# Shaping a nanobody against YxiS

The target is YxiS, from Bacillales.

Target sequence: MEYESREDFIIKKYQQDEETMVRVFVQWCVNHKIDPLALYTAAYPSQAENQLLKTAMEETEAFEYDIGGDVLLEVLQSFGNDDLAFEVANAMEKLPREE

Starting nanobody (both chains are numbered sequentially): QVQLVESGGGLVQAGGSLRLSCAASGFTSDITVMAWYRQAPGKEREWVAAILVLTGSTKYADSVKGRFTISRDNAKNTVYLQMNSLKPEDTAVYYCYVQRYRQYWGQGTQVTVSA

The two are predicted to dock like this:
């Protein structure tokens, strides 16, 4: 079945790629000097080790460009990772504000 | 120009109810998270409740779970906090919080719960 009748088709396709979602999450964390495992564990305290997360943490370096927190939150919600989205939102509240 | 305007605070007896409102204006793109925080005198600001805009999922701090309800009116771009069974320890300044590409805070509204 096609999703072409909905404006969200392109976003849905991107958001079905779990590896990309995990790498966006890890990249955002690394850019802000936040431990991705700490947030993941807070969101999912009884889950076993996530291999995609482990691999992404080993491979990810900080970029000069900031991945927007709004983009990350949208991606996490689209994957149904609401618990992680709440942890990310809470961590964003603690970041320095720019004026 | 982005503005968050809180209302609905006041003085109430323990066991009473209040409904806080936060009207968000000046946002031209998608809001992703709306939340309420509070700060009691001499304490750090703490998270109270949040709503995820895309999924509608809500989450509450343990201290308010079952007593407070966060909700949203997307047509008015307004978030609410219904506070029931209020206790003196709920006394604080309550802040509206909106997440877009940056953090936005309201000015705060005082809630005082007398014994």
């Amino acid at each position: 079945m096609e999703y072409e009748s909905r404006e969200d088709f392109i976003i849905k396709k991107y958001q079905q790629d779990e590896e990309t979602m995990v790498r966006v999450f890890v990249q955002w964390c690394v850019n802000h000097k936040i431990d991705p495992l700490a947030l993941y564990t807070a969101a999912y305290p009884s889950q076993a080790e996530n291999q995609l997360l482990k691999t992404a943490m080993e491979e990810t370096e900080a970029f000069e460009y900031d991945i927007g927190g709004d983009v990350l939150l949208e991606v996490l919600q689209s994957f149904g990772n609401d618990d992680l989205a709440f942890e990310v939102a809470n961590a964003m509240e603690k970041l320095p504000r720019e004026e | 120009q982005v503005q968050l305007v809180e209302s609905g605070g006041g003085l109430v007896q323990a066991g009473g109810s209040l409904r806080l409102s936060c009207a968000a204006s000046g946002f031209t793109s998608d809001i992703t998270v709306m939340a309420w925080y509070r700060q009691a005198p001499g304490k750090e600001r703490e998270w109270v409740a949040a709503i995820l805009v895309l999924t509608g999922s809500t989450k509450y701090a343990d201290s308010v779970k079952g007593r407070f309800t966060i909700s949203r009116d997307n047509a008015k771009n307004t978030v609410y906090l219904q506070m029931n069974s209020l206790k003196p320890e709920d006394t604080a300044v309550y802040y509206c919080y909106v997440q877009r590409y940056r953090q936005y805070w309201g000015q705060g509204t005082q809630v005082t719960v007398s014994a």

Every structure and outcome here comes from computer prediction, with nothing measured in the lab.

## CDR1, CDR3 and the helix carrying the target's Asp70

Q: What does Thr32Asn do in the nanobody's CDR1?

A: Predicted binding is about the same. Thr32 makes a backbone hydrogen bond to the target's Gln77, whereas Asn32 rests against the target's Leu73. The binder's Leu54 and Gln99 also lose their contacts with the target's Glu74 and Leu73, respectively. The starting sequence remains the working design.

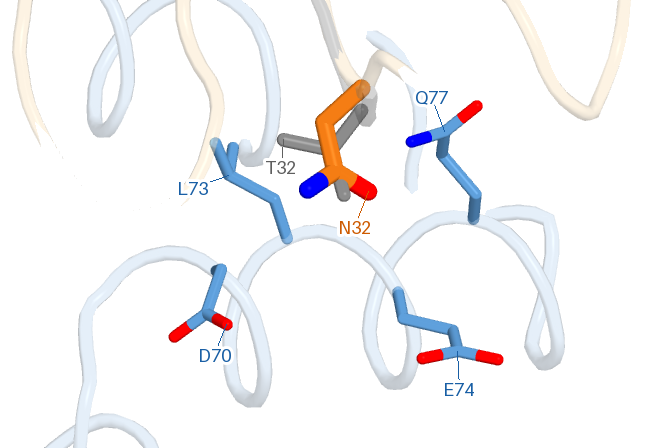
Thr32Asn beside the target's Asp70, Leu73, Glu74 and Gln77, with the old side chain in gray, the new one in orange and target residues in blue. These views use one predicted model apiece and draw its polar contacts as dashes; the description keeps to bonds found in a majority of the models.

Q: How does the larger ring of Thr32His compare?

A: Affinity is expected to stay much as it is. Histidine lies against the target's Asp70, Leu73 and Glu74, but the backbone bond to Gln77 disappears, as does the touch between the binder's Gln99 and the target's Leu73. Gains and losses may cancel, and Thr32 stays.

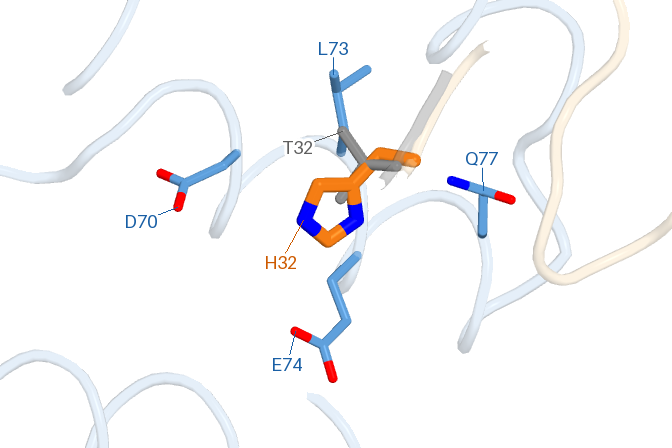
Thr32His with the target's Asp70, Leu73, Glu74 and Gln77.

Q: What happens with Arg100Ser + Tyr101Arg in CDR3?

A: Predicted binding is stronger, and this variant becomes the working design. Both positions only graze the target's Asp70 before and after, so the contacts don't explain the gain. Moving the positive charge along the loop may suit this acidic area, but neither substitution can be credited alone.

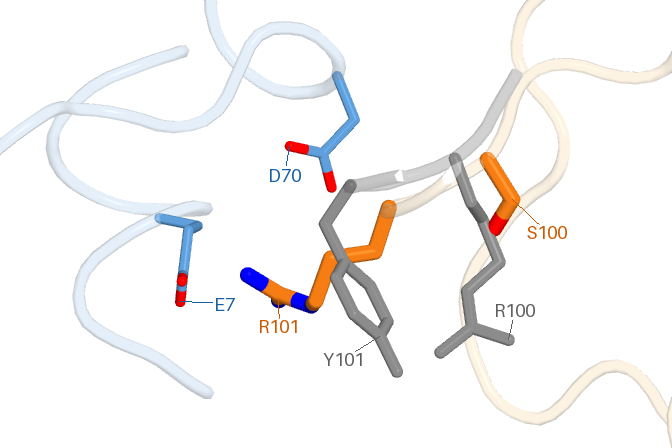
Arg100Ser + Tyr101Arg near the target's Glu7 and Asp70.

Q: How does Asp30Asn + Val33Glu fare in CDR1?

A: The pair is expected to reduce affinity sharply, and is dropped. In the working design, the binder's Asp30 sits near the like-charged Glu74 of the target, while Val33 covers the target's Leu73 and Ala89. The variant has no reliably modelled complex. Putting glutamate against that nonpolar patch could outweigh any relief from neutralizing Asp30, though the two effects aren't separated.

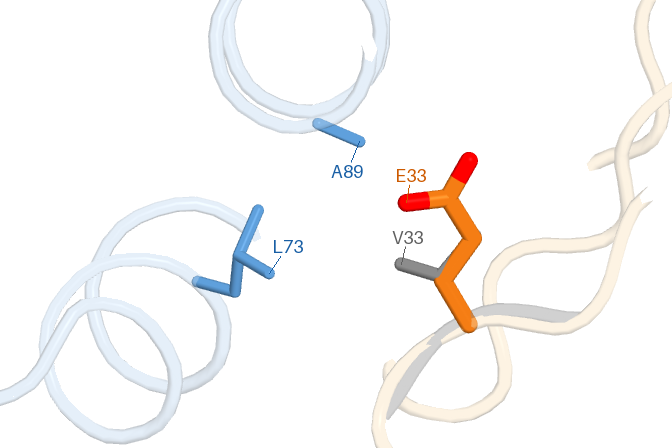
Val33Glu laid onto the earlier design's pose, with the target's Leu73 and Ala89.

Q: What does a positive charge do in Thr32Arg?

A: It is expected to enhance affinity, and Arg32 joins the working design. With the revised CDR3, Thr32 touches only the target's Asp70 and Leu73. Arginine keeps those contacts and reaches Glu74 to form a salt bridge. It also hydrogen-bonds to the backbone of Asp70, while its own backbone bonds to Gln77.

The binder's Asp30 is no longer close to the target's Glu74, either. A long, positive side chain seems well matched to this acidic helix, lying along the surface and pairing its tip with a carboxylate.

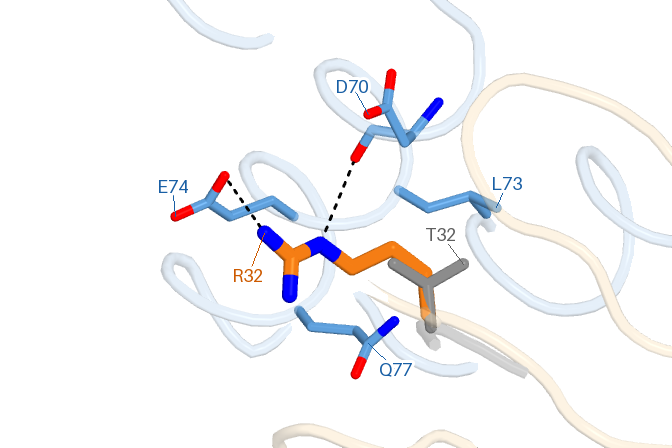
Thr32Arg among the target's Asp70, Leu73, Glu74 and Gln77.

## CDR2 and the surface around the target's Gln77 and Phe86

Q: What comes of Leu52Arg + Tyr97Trp, in CDR2 and CDR3?

A: Predicted binding is far weaker, so neither is kept. The binder's Leu52 nestles among the target's Gln77, Asp82, Ala85 and Phe86, and its Tyr97 leans on the target's Glu93. The variant cannot be placed on the target with confidence. Arginine may be too long and polar for leucine's niche, although the bulkier tryptophan could also contribute.

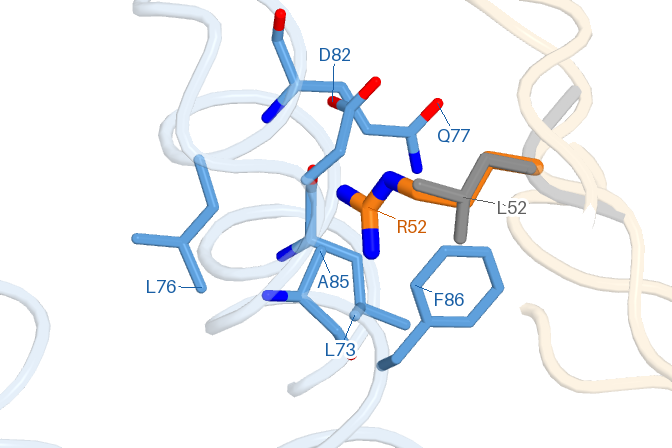
Leu52Arg superimposed on the earlier design's pose, with target residues including Gln77, Asp82, Ala85 and Phe86.

Q: What is the effect of Ala50Leu + Ser57Arg in CDR2?

A: A large drop in affinity is predicted, and the working design stands. Leu50 touches the target's Phe86, as alanine does. Arg57 keeps serine's contacts with the target's Asp82 and Phe86, and trades its hydrogen bond to Asp82 for salt bridges with Asp82 and Asp83. The binder's Arg32 loses its bond to the backbone of the target's Asp70.

The contacts alone hardly account for so large a loss. Two bigger side chains may crowd Phe86, and new salt bridges are evidently no guarantee of a better prediction.

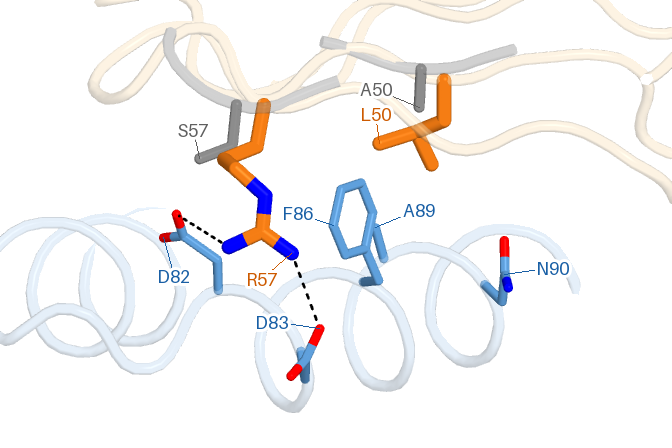
Ala50Leu + Ser57Arg around the target's Asp82, Asp83 and Phe86.

Q: What if Leu54Ser puts a small polar residue in CDR2?

A: Predicted binding becomes much weaker, and Leu54 is retained. Leucine lies across the target's Glu74 and Gln77, with a backbone hydrogen bond to the latter. With serine, no dependable binding arrangement emerges. Even polar target residues have nonpolar stems, and covering them may be leucine's job.

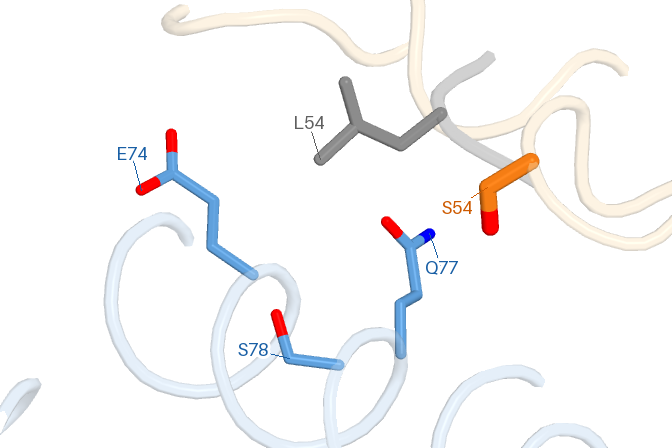
Leu54Ser next to the target's Glu74, Gln77 and Ser78.

## The CDR3 tip and CDR1 along the target's acidic edge

Q: Does Ser100Gln make a difference in CDR3?

A: Predicted affinity hardly moves. Serine skims the target's Asp70 and Met92, and glutamine skims only Asp70. This side chain appears to contribute little directly, and the working design keeps serine.

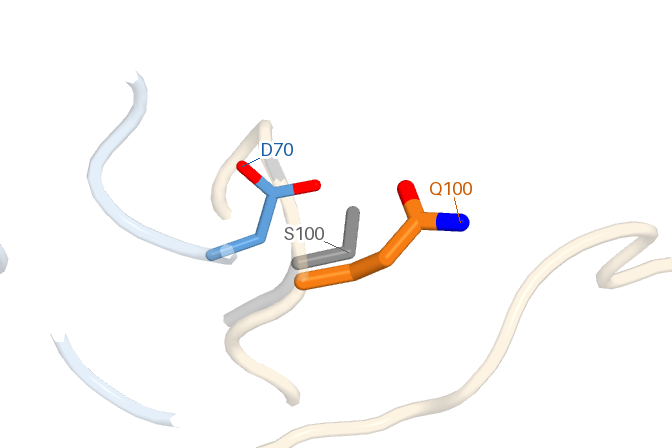
Ser100Gln near the target's Asp70.

Q: What happens when Arg32Val puts a short nonpolar residue in CDR1?

A: Predicted binding is weaker, so arginine stays. Valine still touches the target's Asp70, Leu73 and Glu74 and keeps the backbone bond to Gln77. Gone are the salt bridge to Glu74 and the hydrogen bond to the Asp70 backbone, and the binder's Asp30 again sits near the target's Glu74. With the packing partners unchanged, arginine's charged tip is the likely source of its advantage.

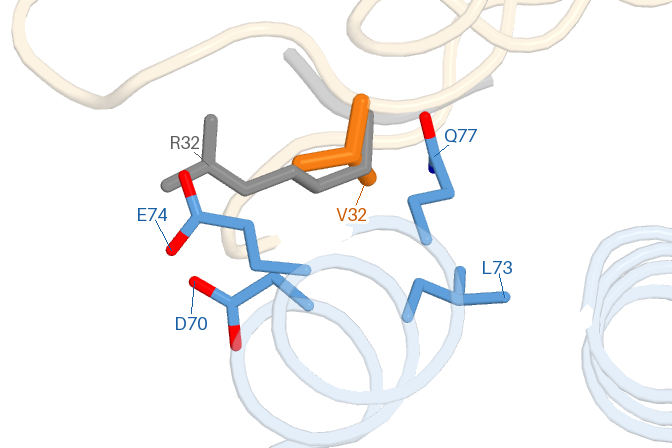
Arg32Val facing the target's Asp70, Leu73, Glu74 and Gln77.

Q: How does an aromatic ring do in Arg101Trp?

A: This CDR3 substitution is expected to reduce affinity and is set aside. In the current working design, Arg101 lies against the target's Asp70 and forms a salt bridge with it. Tryptophan only brushes that residue. The comparison suggests that positive charge is worth more here than a broad ring.

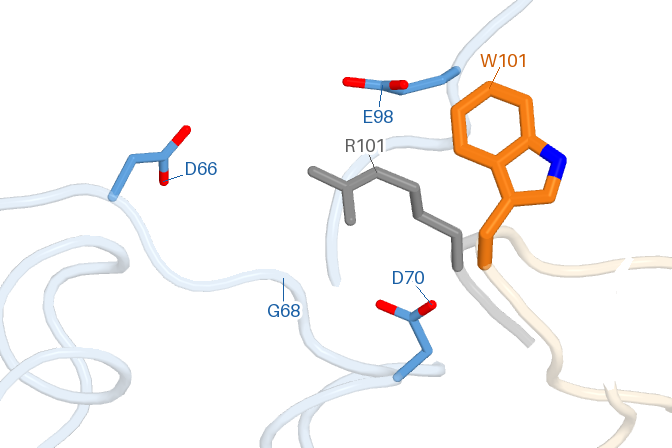
Arg101Trp with the target's Asp66, Gly68, Asp70 and Glu98.

## CDR1 and CDR2 across the target's helices

Q: What does shortening the side chain with Leu52Ala do?

A: Predicted binding is far weaker, and the substitution is discarded. Leucine's contacts with the target's Gln77, Asp82, Ala85 and Phe86 give way to a complex too uncertain to interpret. Alanine is nonpolar too, but is probably too short to fill the space among those residues.

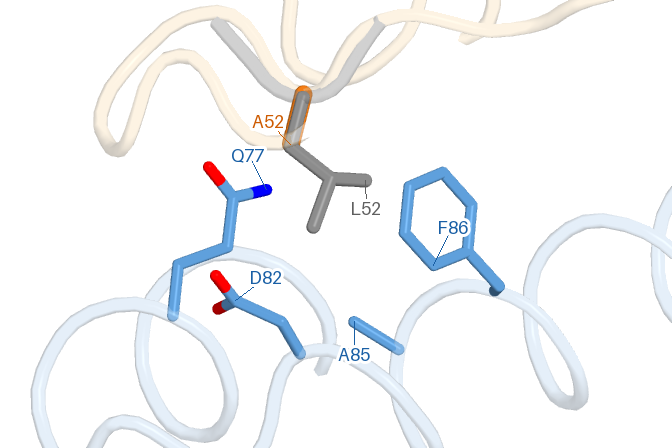
Leu52Ala placed on the earlier design's pose, among the target's Gln77, Asp82, Ala85 and Phe86.

Q: What follows from reversing the charge with Arg32Asp?

A: A steep loss of affinity is expected, so Arg32 remains. The model no longer settles on a trustworthy placement. Where arginine pairs with the target's Glu74 and bonds to the Asp70 backbone, aspartate would face two negative side chains. Repulsion would explain why it fares worse than neutral valine.

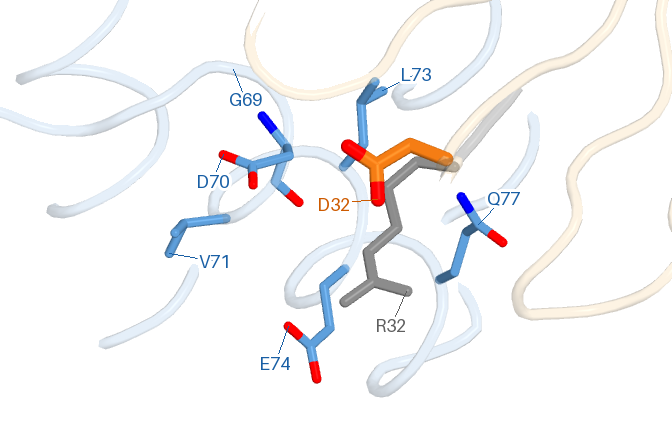
Arg32Asp overlaid on the earlier design's pose, with target residues including Asp70, Leu73, Glu74 and Gln77.

Q: And what about Leu52His, which is closer to leucine in size?

A: Predicted binding is again much weaker, with no credible docked structure, and leucine stays. A flat, polar ring may fit poorly against the target's Ala85 and Phe86. Taken with alanine, this suggests that the binder's position 52 needs both sufficient bulk and nonpolar character.

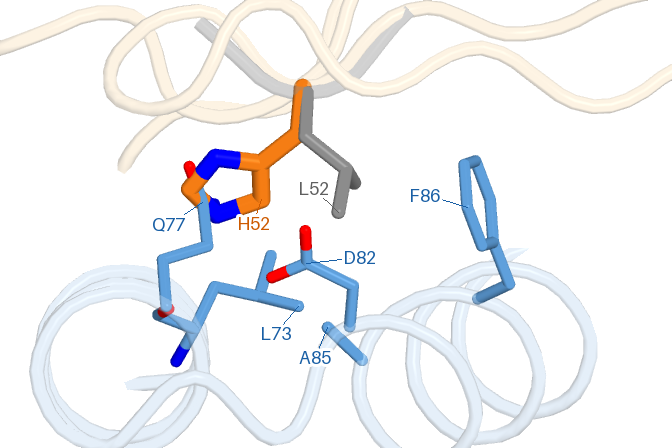
Leu52His set on the earlier design's pose, with the target's Leu73, Gln77, Asp82, Ala85 and Phe86.

Q: What does Ser29Tyr do at the edge of CDR1?

A: It leaves predicted binding essentially unchanged and isn't carried forward. Serine and tyrosine both make only glancing contact with the target's Asp70, so the added ring seems to find little to cover.

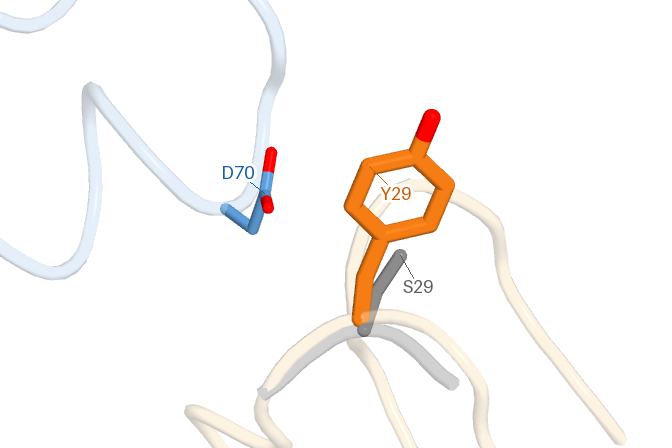
Ser29Tyr near the target's Asp70.

Q: How does Val53Ala, between the two CDR2 leucines, turn out?

A: Expected affinity is about level, and valine is kept. Either residue has just a light touch on the target's Gln77. Unlike its neighbors, this side chain appears to carry little of the interface.

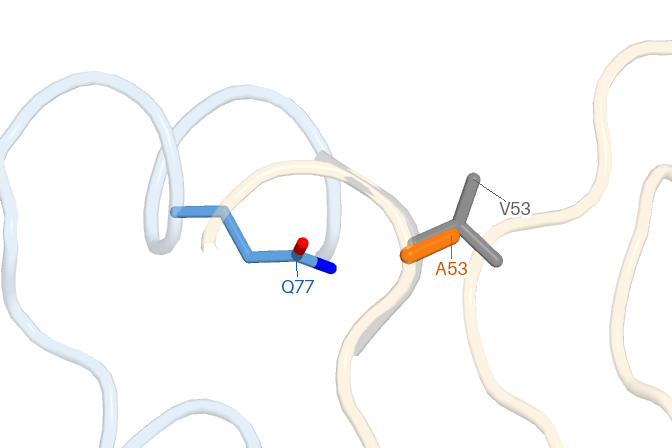
Val53Ala beside the target's Gln77.

## The patch around the target's Leu73 and Ala89, and the nearby Gln77

Q: What does Gln99Leu change in CDR3?

A: Predicted binding stays about the same, so Gln99 remains. Glutamine touches the target's Ala89 and Met92 and hydrogen-bonds to the Ala89 backbone. Leucine gives up that bond and adds contact with Leu73.

Elsewhere, the binder's Tyr37 bonds to the target's Asn90, its Tyr97 bonds to the target's Ala89 backbone, and its Arg102 settles against the target's Glu98. These added contacts bring no clear net gain.

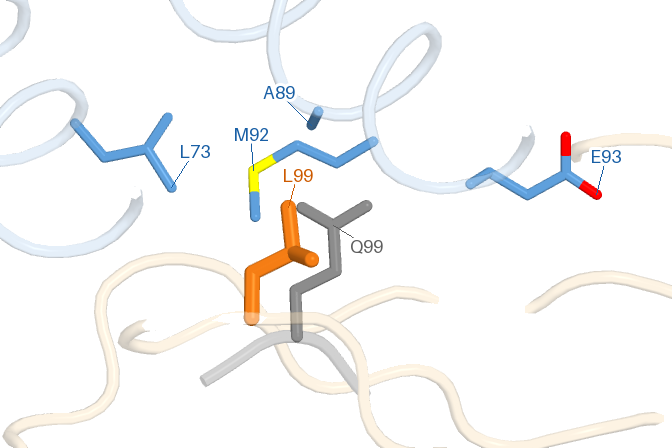
Gln99Leu with the target's Leu73, Ala89, Met92 and Glu93.

Q: How does Leu54Asn, a polar residue of similar size, behave in CDR2?

A: It is expected to reduce affinity greatly, and is not adopted. Asparagine keeps both the backbone bond and the contact with the target's Gln77, but loses leucine's contact with Glu74. Since serine also fares badly, nonpolar coverage of this helix seems to matter beyond the backbone bond.

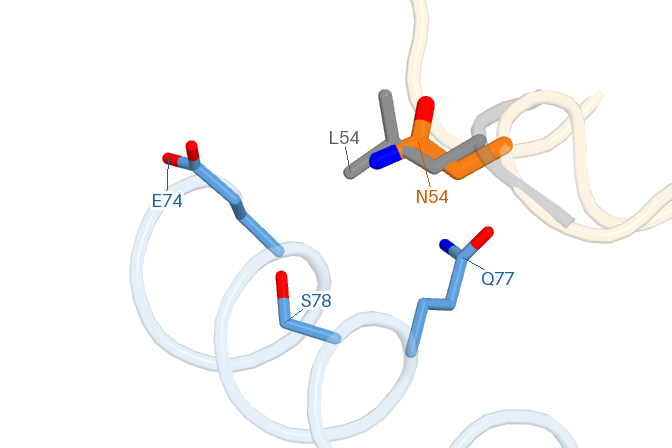
Leu54Asn against the target's Glu74, Gln77 and Ser78.

Q: What does Val33Tyr do in CDR1?

A: Predicted binding is stronger, and tyrosine enters the working design. Valine touches the target's Leu73 and Ala89, while tyrosine touches Ala89 and Phe86. The binder's Arg32 loses its bond to the target's Asp70 backbone but keeps its salt bridge. Contact between the two aromatic rings plausibly more than makes up the difference.

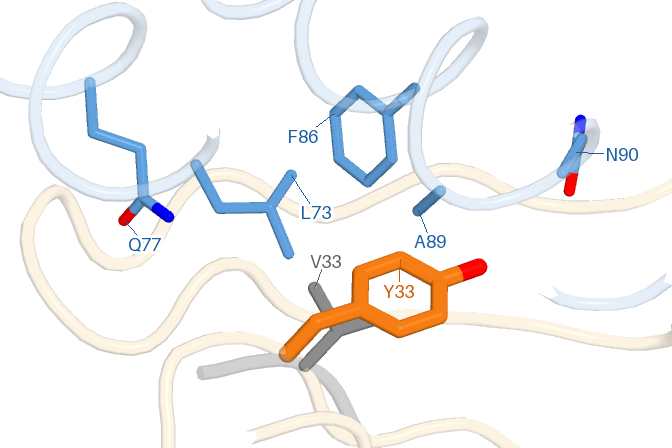
Val33Tyr with the target's Leu73, Gln77, Phe86, Ala89 and Asn90.

## The whole interface

The best design overall carries Thr32Arg + Val33Tyr + Arg100Ser + Tyr101Arg. Its predicted binding is far stronger than the starting nanobody's, and its interface is modelled with confidence.

Final sequence: QVQLVESGGGLVQAGGSLRLSCAASGFTSDIRYMAWYRQAPGKEREWVAAILVLTGSTKYADSVKGRFTISRDNAKNTVYLQMNSLKPEDTAVYYCYVQSRRQYWGQGTQVTVSA

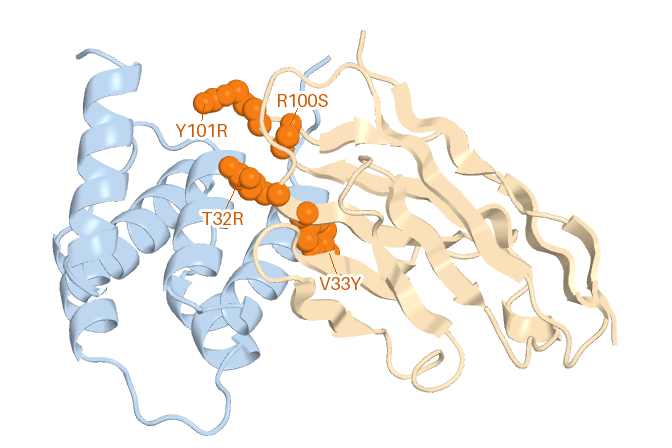
The final complex, with the target in pale blue, the binder in pale orange and side chains that differ from the start as orange spheres.

What does YxiS want from a binder? The predictions favor a nonpolar center with positive charge along the acidic edge. At the center, that means leucine at binder position 52, among the target's Gln77, Asp82, Ala85 and Phe86, and leucine at 54, over Glu74 and Gln77. Tyrosine at 33 extends the coverage of the target's Phe86 and Ala89. At the edge, arginines at binder positions 32 and 101 pair with the target's Glu74 and Asp70, respectively.

Other modelled contacts support this core, though they aren't tested individually. The binder's Thr55 and Ser57 hydrogen-bond to the target's Asp82, and its Lys59 pairs with Glu87. Its Tyr37, Arg45, Tyr97, Gln103 and Trp105 gather around the target's Glu93. Binder positions 29, 53, 99 and 100 tolerate the single substitutions tried.

The predictions argue against shrinking Leu52 or Leu54 or making them polar, removing the positive charge at 32 or 101, and especially placing an acid at 32. Glutamate at 33 and larger residues at 50 and 57 also call for caution, though that evidence comes only from paired substitutions.